The target was a bacterial 2Fe-2S ferredoxin.

Target sequence: MPHIKFLNNGEESCIHADTGSTVMSVATMNNVNGIVAECGGGCSCATCHVYVEGGWFDKLEPAAPEELELLEFLEGVQPNSRLSCQIAMDTELDGLTVSVPPQQG

Starting antibody Fv, numbered sequentially along each chain: VH: EVQLQESGPSLVKPSQTLSLTCSVTGVSTDIYSRNWIRKFPGNKFEYMGYIRIYDDIYYNPSLKSRISFTRDTSKNQFYLKLNSVTTEDTATYYCAIGALKIWGAGTTVTVSS VL: DVVMTQSPVSLPVSLGDQASISCRSSQSVVNSFGNNMLHWFLQKPGQSPKLLIYKASNRASGVPDRFSGSGSGTDFTFKISRVEAEDLGVYFCFQSPIKPYTFGGGTKLEIK

Here is the predicted structure of the unmutated complex.
Amino acid sequence: MPHIKFLNNGEESCIHADTGSTVMSVATMNNVNGIVAECGGGCSCATCHVYVEGGWFDKLEPAAPEELELLEFLEGVQPNSRLSCQIAMDTELDGLTVSVPPQQG
Amino acid sequence: EVQLQESGPSLVKPSQTLSLTCSVTGVSTDIYSRNWIRKFPGNKFEYMGYIRIYDDIYYNPSLKSRISFTRDTSKNQFYLKLNSVTTEDTATYYCAIGALKIWGAGTTVTVSS
Amino acid sequence: DVVMTQSPVSLPVSLGDQASISCRSSQSVVNSFGNNMLHWFLQKPGQSPKLLIYKASNRASGVPDRFSGSGSGTDFTFKISRVEAEDLGVYFCFQSPIKPYTFGGGTKLEIK
Repeated sequence: MPHIKFLNNGEESCIHADTGSTVMSVATMNNVNGIVAECGGGCSCATCHVYVEGGWFDKLEPAAPEELELLEFLEGVQPNSRLSCQIAMDTELDGLTVSVPPQQG
Repeated sequence: EVQLQESGPSLVKPSQTLSLTCSVTGVSTDIYSRNWIRKFPGNKFEYMGYIRIYDDIYYNPSLKSRISFTRDTSKNQFYLKLNSVTTEDTATYYCAIGALKIWGAGTTVTVSS
Repeated sequence: DVVMTQSPVSLPVSLGDQASISCRSSQSVVNSFGNNMLHWFLQKPGQSPKLLIYKASNRASGVPDRFSGSGSGTDFTFKISRVEAEDLGVYFCFQSPIKPYTFGGGTKLEIK
């Protein structure tokens, strides 16, 4: 069963994630501070922004053009930025590590 | 703290190639869209195109045969070349990053004999 | 190409007035995620454009709350609740989901 590690403002959470769940849905169901998901999981807003850490960024499917456009409106976007609603967990992503930006939106 | 600055010639003769540089400080440009926009006399903007990550380059079809973009990540710069210019290419040229959140100051280029 | 039609072309106001600017697109500017990818810029005299509103209704960082945007699909409105002297300039709408990306023709906000 894959796990996700969430790094948020000095806090670390390692959470079980079902295959096919998004990083955002796992964070929301486990009350990870800083991932707000105001769009209800539809990814129409920027409140699910995470940084993908530790070399994991290159293991993800490339962000779609529309995700890239949305990311560019965010404060604090970095080369490793993704929208957590667009990252689906599978067994190849066991140990995926993401950090929560200090400012959402 | 993030700043963009365009540089290049202010006067170019018809049929020559216009070359402009955008220099960026305060942020790495590696994953941002790096955009070129120009403003003609009369307040008419034209979006010229972008470079994004994953080798995703877009040129406005109106310019596609004449325009090319390149970049140098070690210098944190990106470049515009526009071939075979005419007087209709006289404009203020801007670079911008981050979905046009941050713009350079603009550089006015006149194409004249 | 998507045609962006702004009205009015010129908007004379007194300081403290409300101002309202319309932008209409020739086709929907909603992306596949359901976002209205319609953005508003101000170019003050002698300056480069500044993003004020993105995705129809979101204020960019540092933009005062007297600026607002609304609308969906093809019809969009930009408002200033109380015009200040620093608000003078040309306002542009811009759409980004449909290539080539296109700007409106601009609305000049000026003092009566």

All structures and binding outcomes here came from prediction, and none was measured.

## Trial 1

Heavy G98L, in CDR-H3, lowered computed binding. The glycine had grazed target E72, whereas leucine made no consistent contact. Light K99 gained a salt bridge to target E69, but heavy A99 lost its backbone hydrogen bond to target E72 and its contact with F73. Leucine may have unsettled its neighbour.

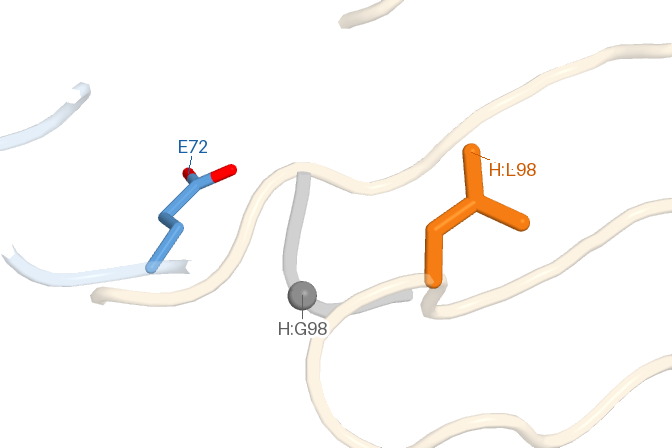
Heavy G98L near target E72, with the old side chain gray, the new one orange and the target blue. The close-ups each come from a single predicted structure, whose polar contacts are dashed; the description keeps to bonds found in a majority of the models.

## Trial 2

With heavy G98R and light K99S, the design was more likely to bind, by the model, and became the parent. The arginine only skimmed target E72 and L74, and light position 99 stayed uninvolved. Heavy R52 gained a hydrogen bond to the target P65 backbone. Arginine plausibly suited this acidic surface, but neither mutation was tested alone.

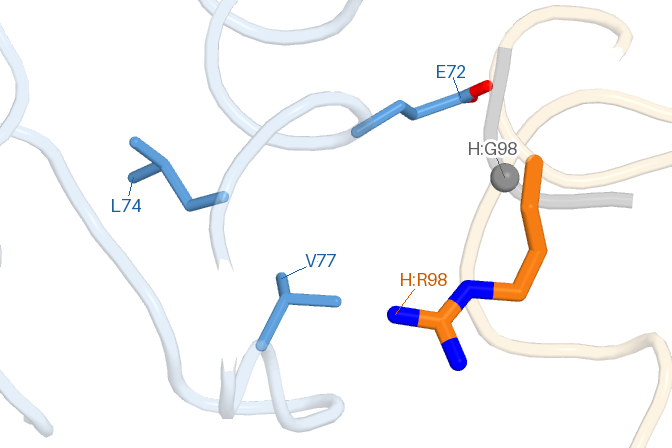
Heavy G98R with target E72, L74 and V77.

## Trial 3

Computed binding fell sharply with heavy Y54L and A99L plus light S32N and M37L. The model could not place the antibody reliably. All the replaced residues had engaged the target: heavy Y54 at P62 and L68, heavy A99 at E72 and F73, light S32 at E66, and light M37 at E69 and L70.

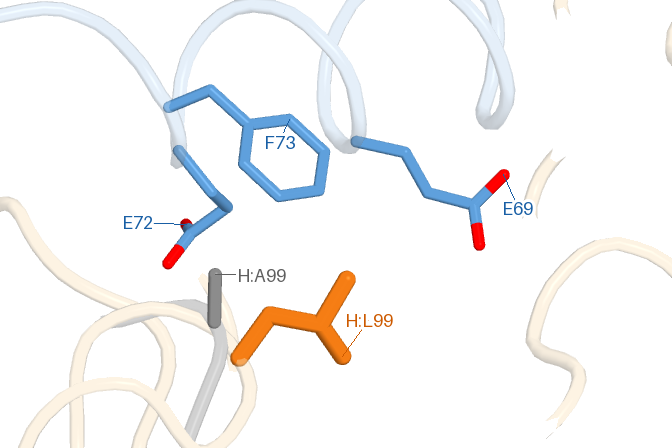
Heavy A99L with target E69, E72 and F73.

## Trial 4

Heavy I53Q, in CDR-H2, raised computed binding and was carried forward. Glutamine lay against target L68, as isoleucine had, while heavy R98 gained a hydrogen bond to the target L74 backbone. The benefit may therefore have been indirect.

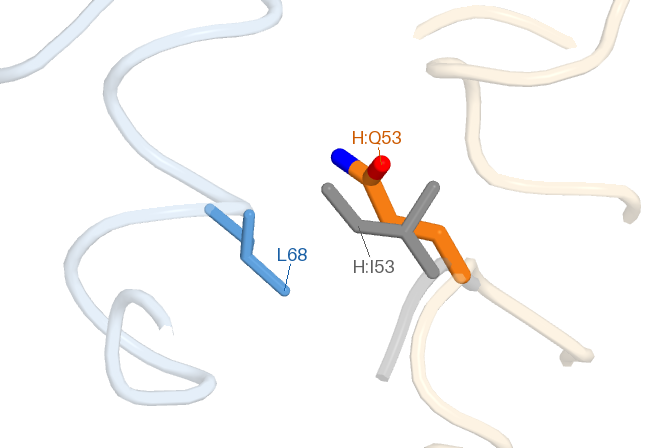
Heavy I53Q beside target L68.

## Trial 5

Heavy D55G left the design less likely to bind, by the model. Neither residue engaged the target, but heavy D56 lost contact with target P65, and heavy I31 with target Q78. Glycine may have loosened CDR-H2.

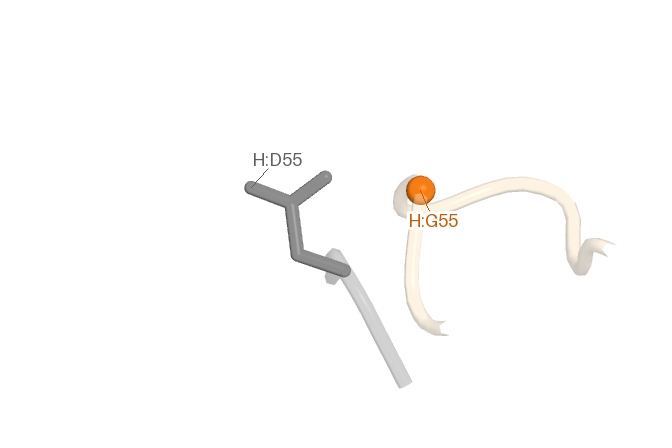
Heavy D55G, with no target residue close enough to draw.

## Trial 6

Light N31Y and F33V, both in CDR-L1, sent computed binding far down. Tyrosine settled against target E66, but valine only brushed G42 and S44, where phenylalanine had covered C43, E66, L70 and Q86. Light S32 also lost its hydrogen bond to target E66. Valine was probably too short, although tyrosine may have shared the blame.

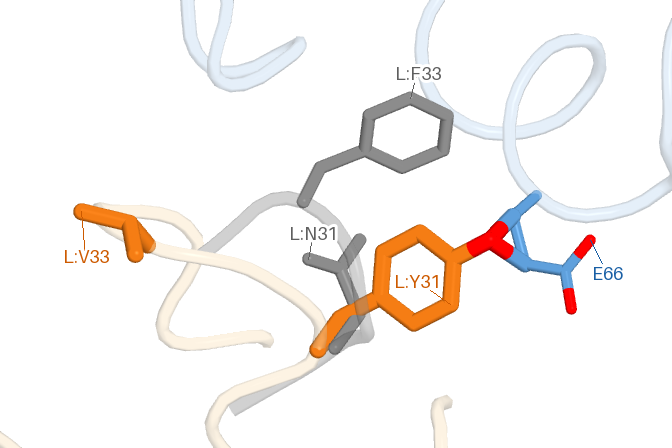
Light F33V and N31Y near target E66, with the old binder laid onto the new pose.

## Trial 7

Light F33L left computed binding about level, and the parent stayed. Leucine gave up target C43 but still reached E66, L70 and Q86, suggesting that this site did not need an aromatic ring.

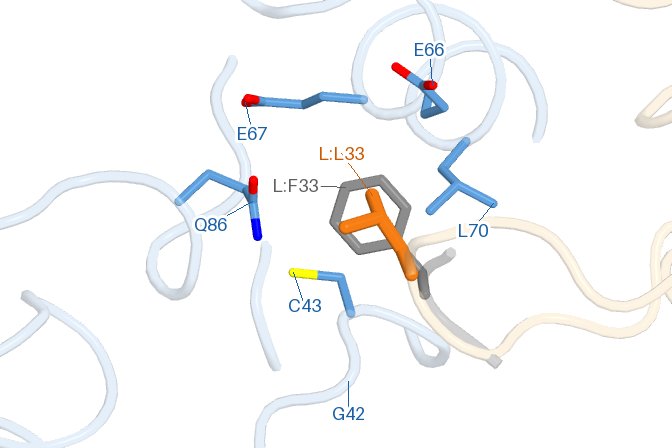
Light F33L among target C43, E66, L70 and Q86.

## Trial 8

The pair heavy S33L and Y50R made binding much less likely, by the model. Serine had hydrogen-bonded to target E72 through both backbone and side chain, whereas leucine merely rested against it. Arginine lost the tyrosine's faint contact with target P65. Burying a carboxylate without its hydrogen bonds was a plausible cost.

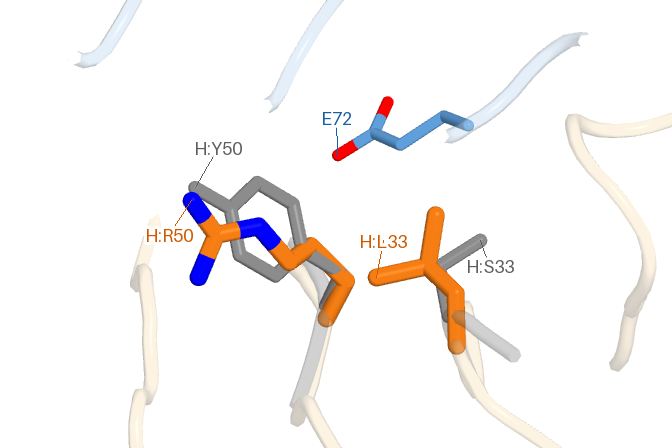
Heavy S33L and Y50R near target E72, with the old binder laid onto the new pose.

## Trial 9

Light F33W alone cut computed binding steeply. Tryptophan kept the phenylalanine's contacts and added target E67, while heavy R52 lost its bond to the target P65 backbone. That bond had also gone with light F33L, so the contacts did not explain the drop. The larger ring may have crowded the site.

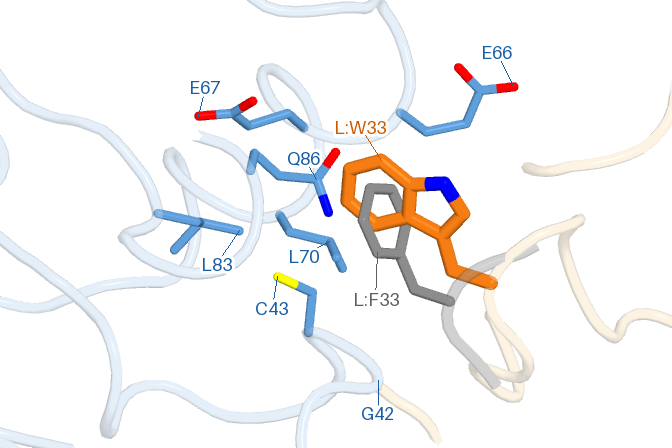
Light F33W among target C43, E66, E67, L70 and Q86.

## Trial 10

Heavy S28V, D56F and R98K with light P97A barely moved computed binding and were not kept. Phenylalanine added target L68 to the aspartate's contact with P65, while lysine lacked the arginine's bond to the target L74 backbone. Heavy V28 and light A97 stayed clear of the target. Gains and losses may have cancelled.

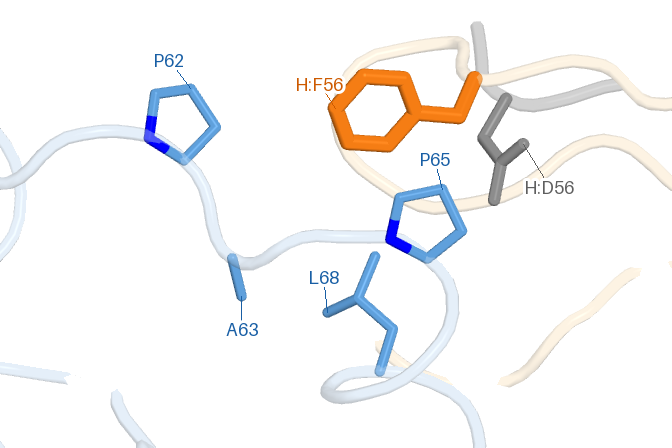
Heavy D56F with target P62, A63, P65 and L68.

## Trial 11

Computed binding went down with heavy Y32G, S33A, Y50W and R98A. Heavy A33 kept the backbone bond to target E72 but not the side-chain one, and heavy A98 lacked the bond to target L74. Tryptophan pressed closer to target P65, and glycine, like the tyrosine before it, only grazed E72. No single cause could be isolated.

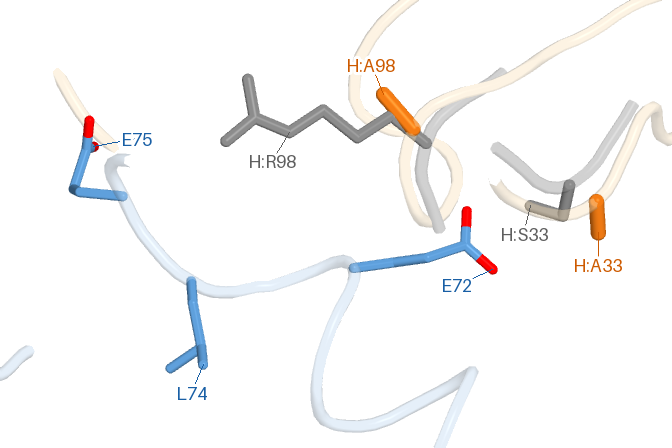
Heavy R98A and S33A with target E72, L74 and E75.

## Trial 12

Heavy I31V, S33Q and Y54K with light G34R gave a design far less likely to bind, by the model. Valine retained target P79 but lost V77 and Q78, and glutamine kept only the backbone bond to E72. Lysine abandoned target P62 and L68, and arginine lost the glycine's light touch on S44. The added positive charges found no partners.

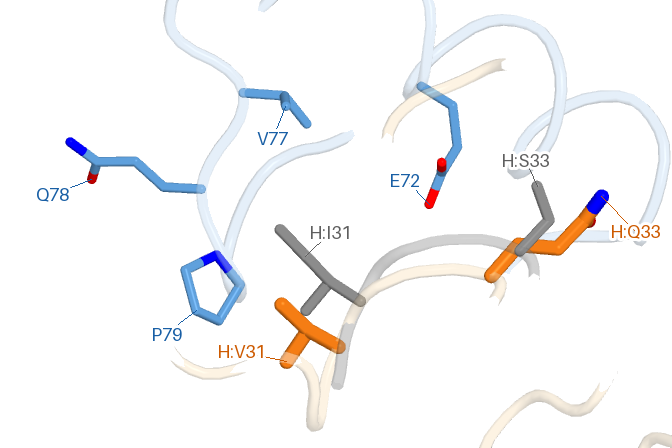
Heavy I31V and S33Q with target E72, V77, Q78 and P79.

## Trial 13

A large fall in computed binding followed heavy R98K and light F33N. Lysine again lacked the bond to target L74. Asparagine hydrogen-bonded to the target C43 backbone but let go of L70 and Q86. Since heavy R98K had been tolerated in trial 10, the lost hydrophobic contact at light position 33 was the likelier cause.

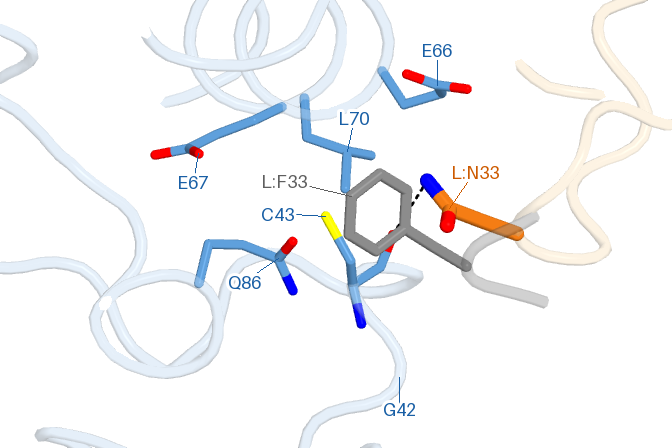
Light F33N among target C43, E66, L70 and Q86.

## Trial 14

By the model, heavy S33Y, R52H and R98I with light N31R made binding far less likely. Tyrosine spread over target L68, E69 and E72, and light R31 formed a salt bridge with E69. However, histidine and isoleucine lost the arginines' bonds to the target P65 and L74 backbones, and heavy Q53 and Y54 left target L68. The bulky tyrosine may have displaced CDR-H2.

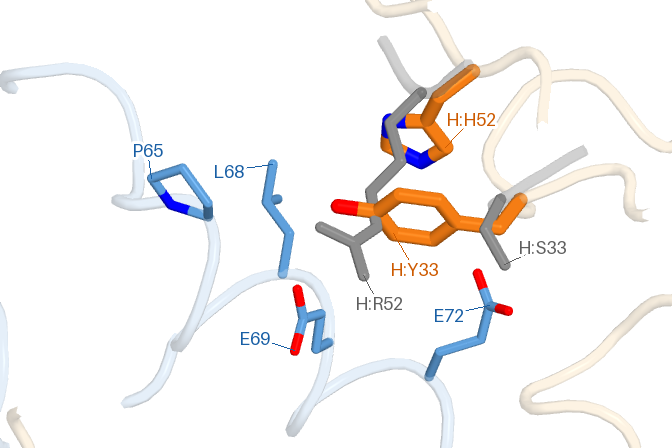
Heavy S33Y and R52H with target P65, L68, E69 and E72.

## Trial 15

Computed binding went up with heavy S33A and Y58D plus light F33L and Y101R, making this the new parent. Alanine kept the backbone bond to target E72, and leucine held E66, L70 and Q86. Aspartate, like the tyrosine it replaced, stayed off the target, while arginine came just within reach of E69. Heavy R98 gained a backbone bond to target E72. Light F33L alone had been neutral, so the gain probably involved the other mutations.

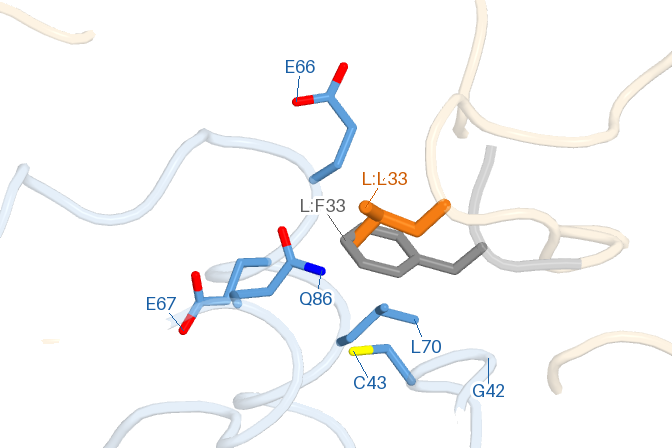
Light F33L among target C43, E66, L70 and Q86.

## Trial 16

With heavy D56E and K101S, the design was about as likely to bind, by the model, and the parent stayed. Glutamate, like aspartate, only skimmed target P65. Serine lost the lysine's salt bridge to target E75 and its bonds to the E72 and F73 backbones. Light K55 moved against target F73, but the contacts did not explain why so little changed.

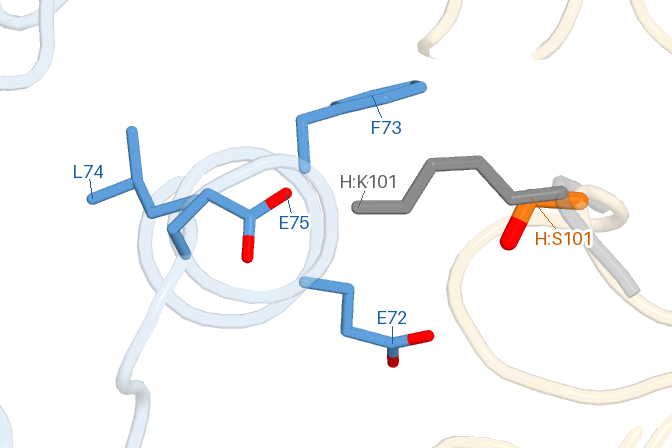
Heavy K101S with target E72, F73, L74 and E75.

## Trial 17

Light S32G and S96D drove computed binding sharply down. The serines had hydrogen-bonded to target E66 and E69, respectively. Glycine had no hydroxyl to offer, and aspartate set a negative charge beside target E69. Both the lost bonds and the repulsion may have contributed.

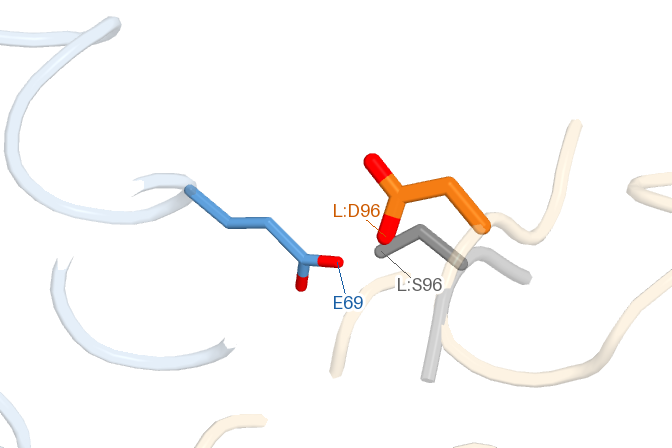
Light S96D beside target E69.

## The best design

The best design came from trial 15 and carried heavy S33A, I53Q, Y58D and G98R with light F33L, K99S and Y101R. Its modelled interface was confident, and it was far more likely to bind than the starting antibody, by the model.

Final sequence: VH: EVQLQESGPSLVKPSQTLSLTCSVTGVSTDIYARNWIRKFPGNKFEYMGYIRQYDDIDYNPSLKSRISFTRDTSKNQFYLKLNSVTTEDTATYYCAIRALKIWGAGTTVTVSS VL: DVVMTQSPVSLPVSLGDQASISCRSSQSVVNSLGNNMLHWFLQKPGQSPKLLIYKASNRASGVPDRFSGSGSGTDFTFKISRVEAEDLGVYFCFQSPISPRTFGGGTKLEIK

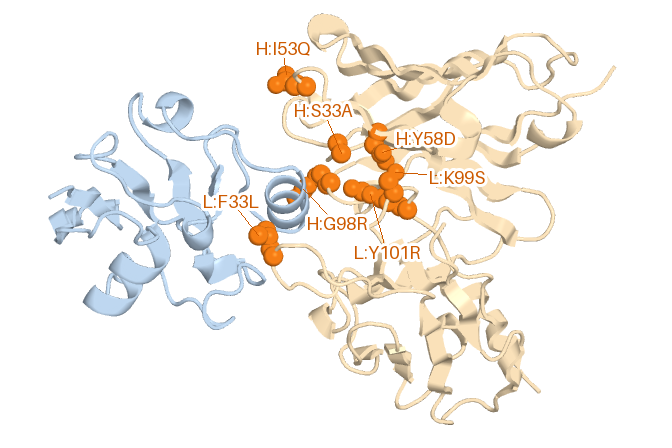
The final complex, with the target pale blue, the binder pale orange and the side chains that differ from the start as orange spheres.

The predictions favored a binder that met the target's acidic helical stretch, E66 to F73, with hydrogen-bond donors and well-placed positive charge. Target E72 was central, accepting backbone bonds from heavy A33, R98 and A99 and forming a salt bridge with heavy R52. Heavy R98 and K101 paired with target E75, though the lysine appeared replaceable. The hydroxyls of light S32 and S96 served target E66 and E69.

Hydrophobic contact completed the interface, with light L33 and M37 against target L70, heavy A99 and light H39 and Y54 against target F73, and heavy I31 along target V77 to P79. The model preferred leucine or phenylalanine at light position 33, serine or alanine at heavy 33, and arginine at heavy 98. It disfavored tryptophan at light 33, leucine at heavy 98 and glycine at heavy 55. On weaker evidence from combined mutations, it also disfavored short or polar side chains at light 33, bulk at heavy 33 and a negative charge beside target E69.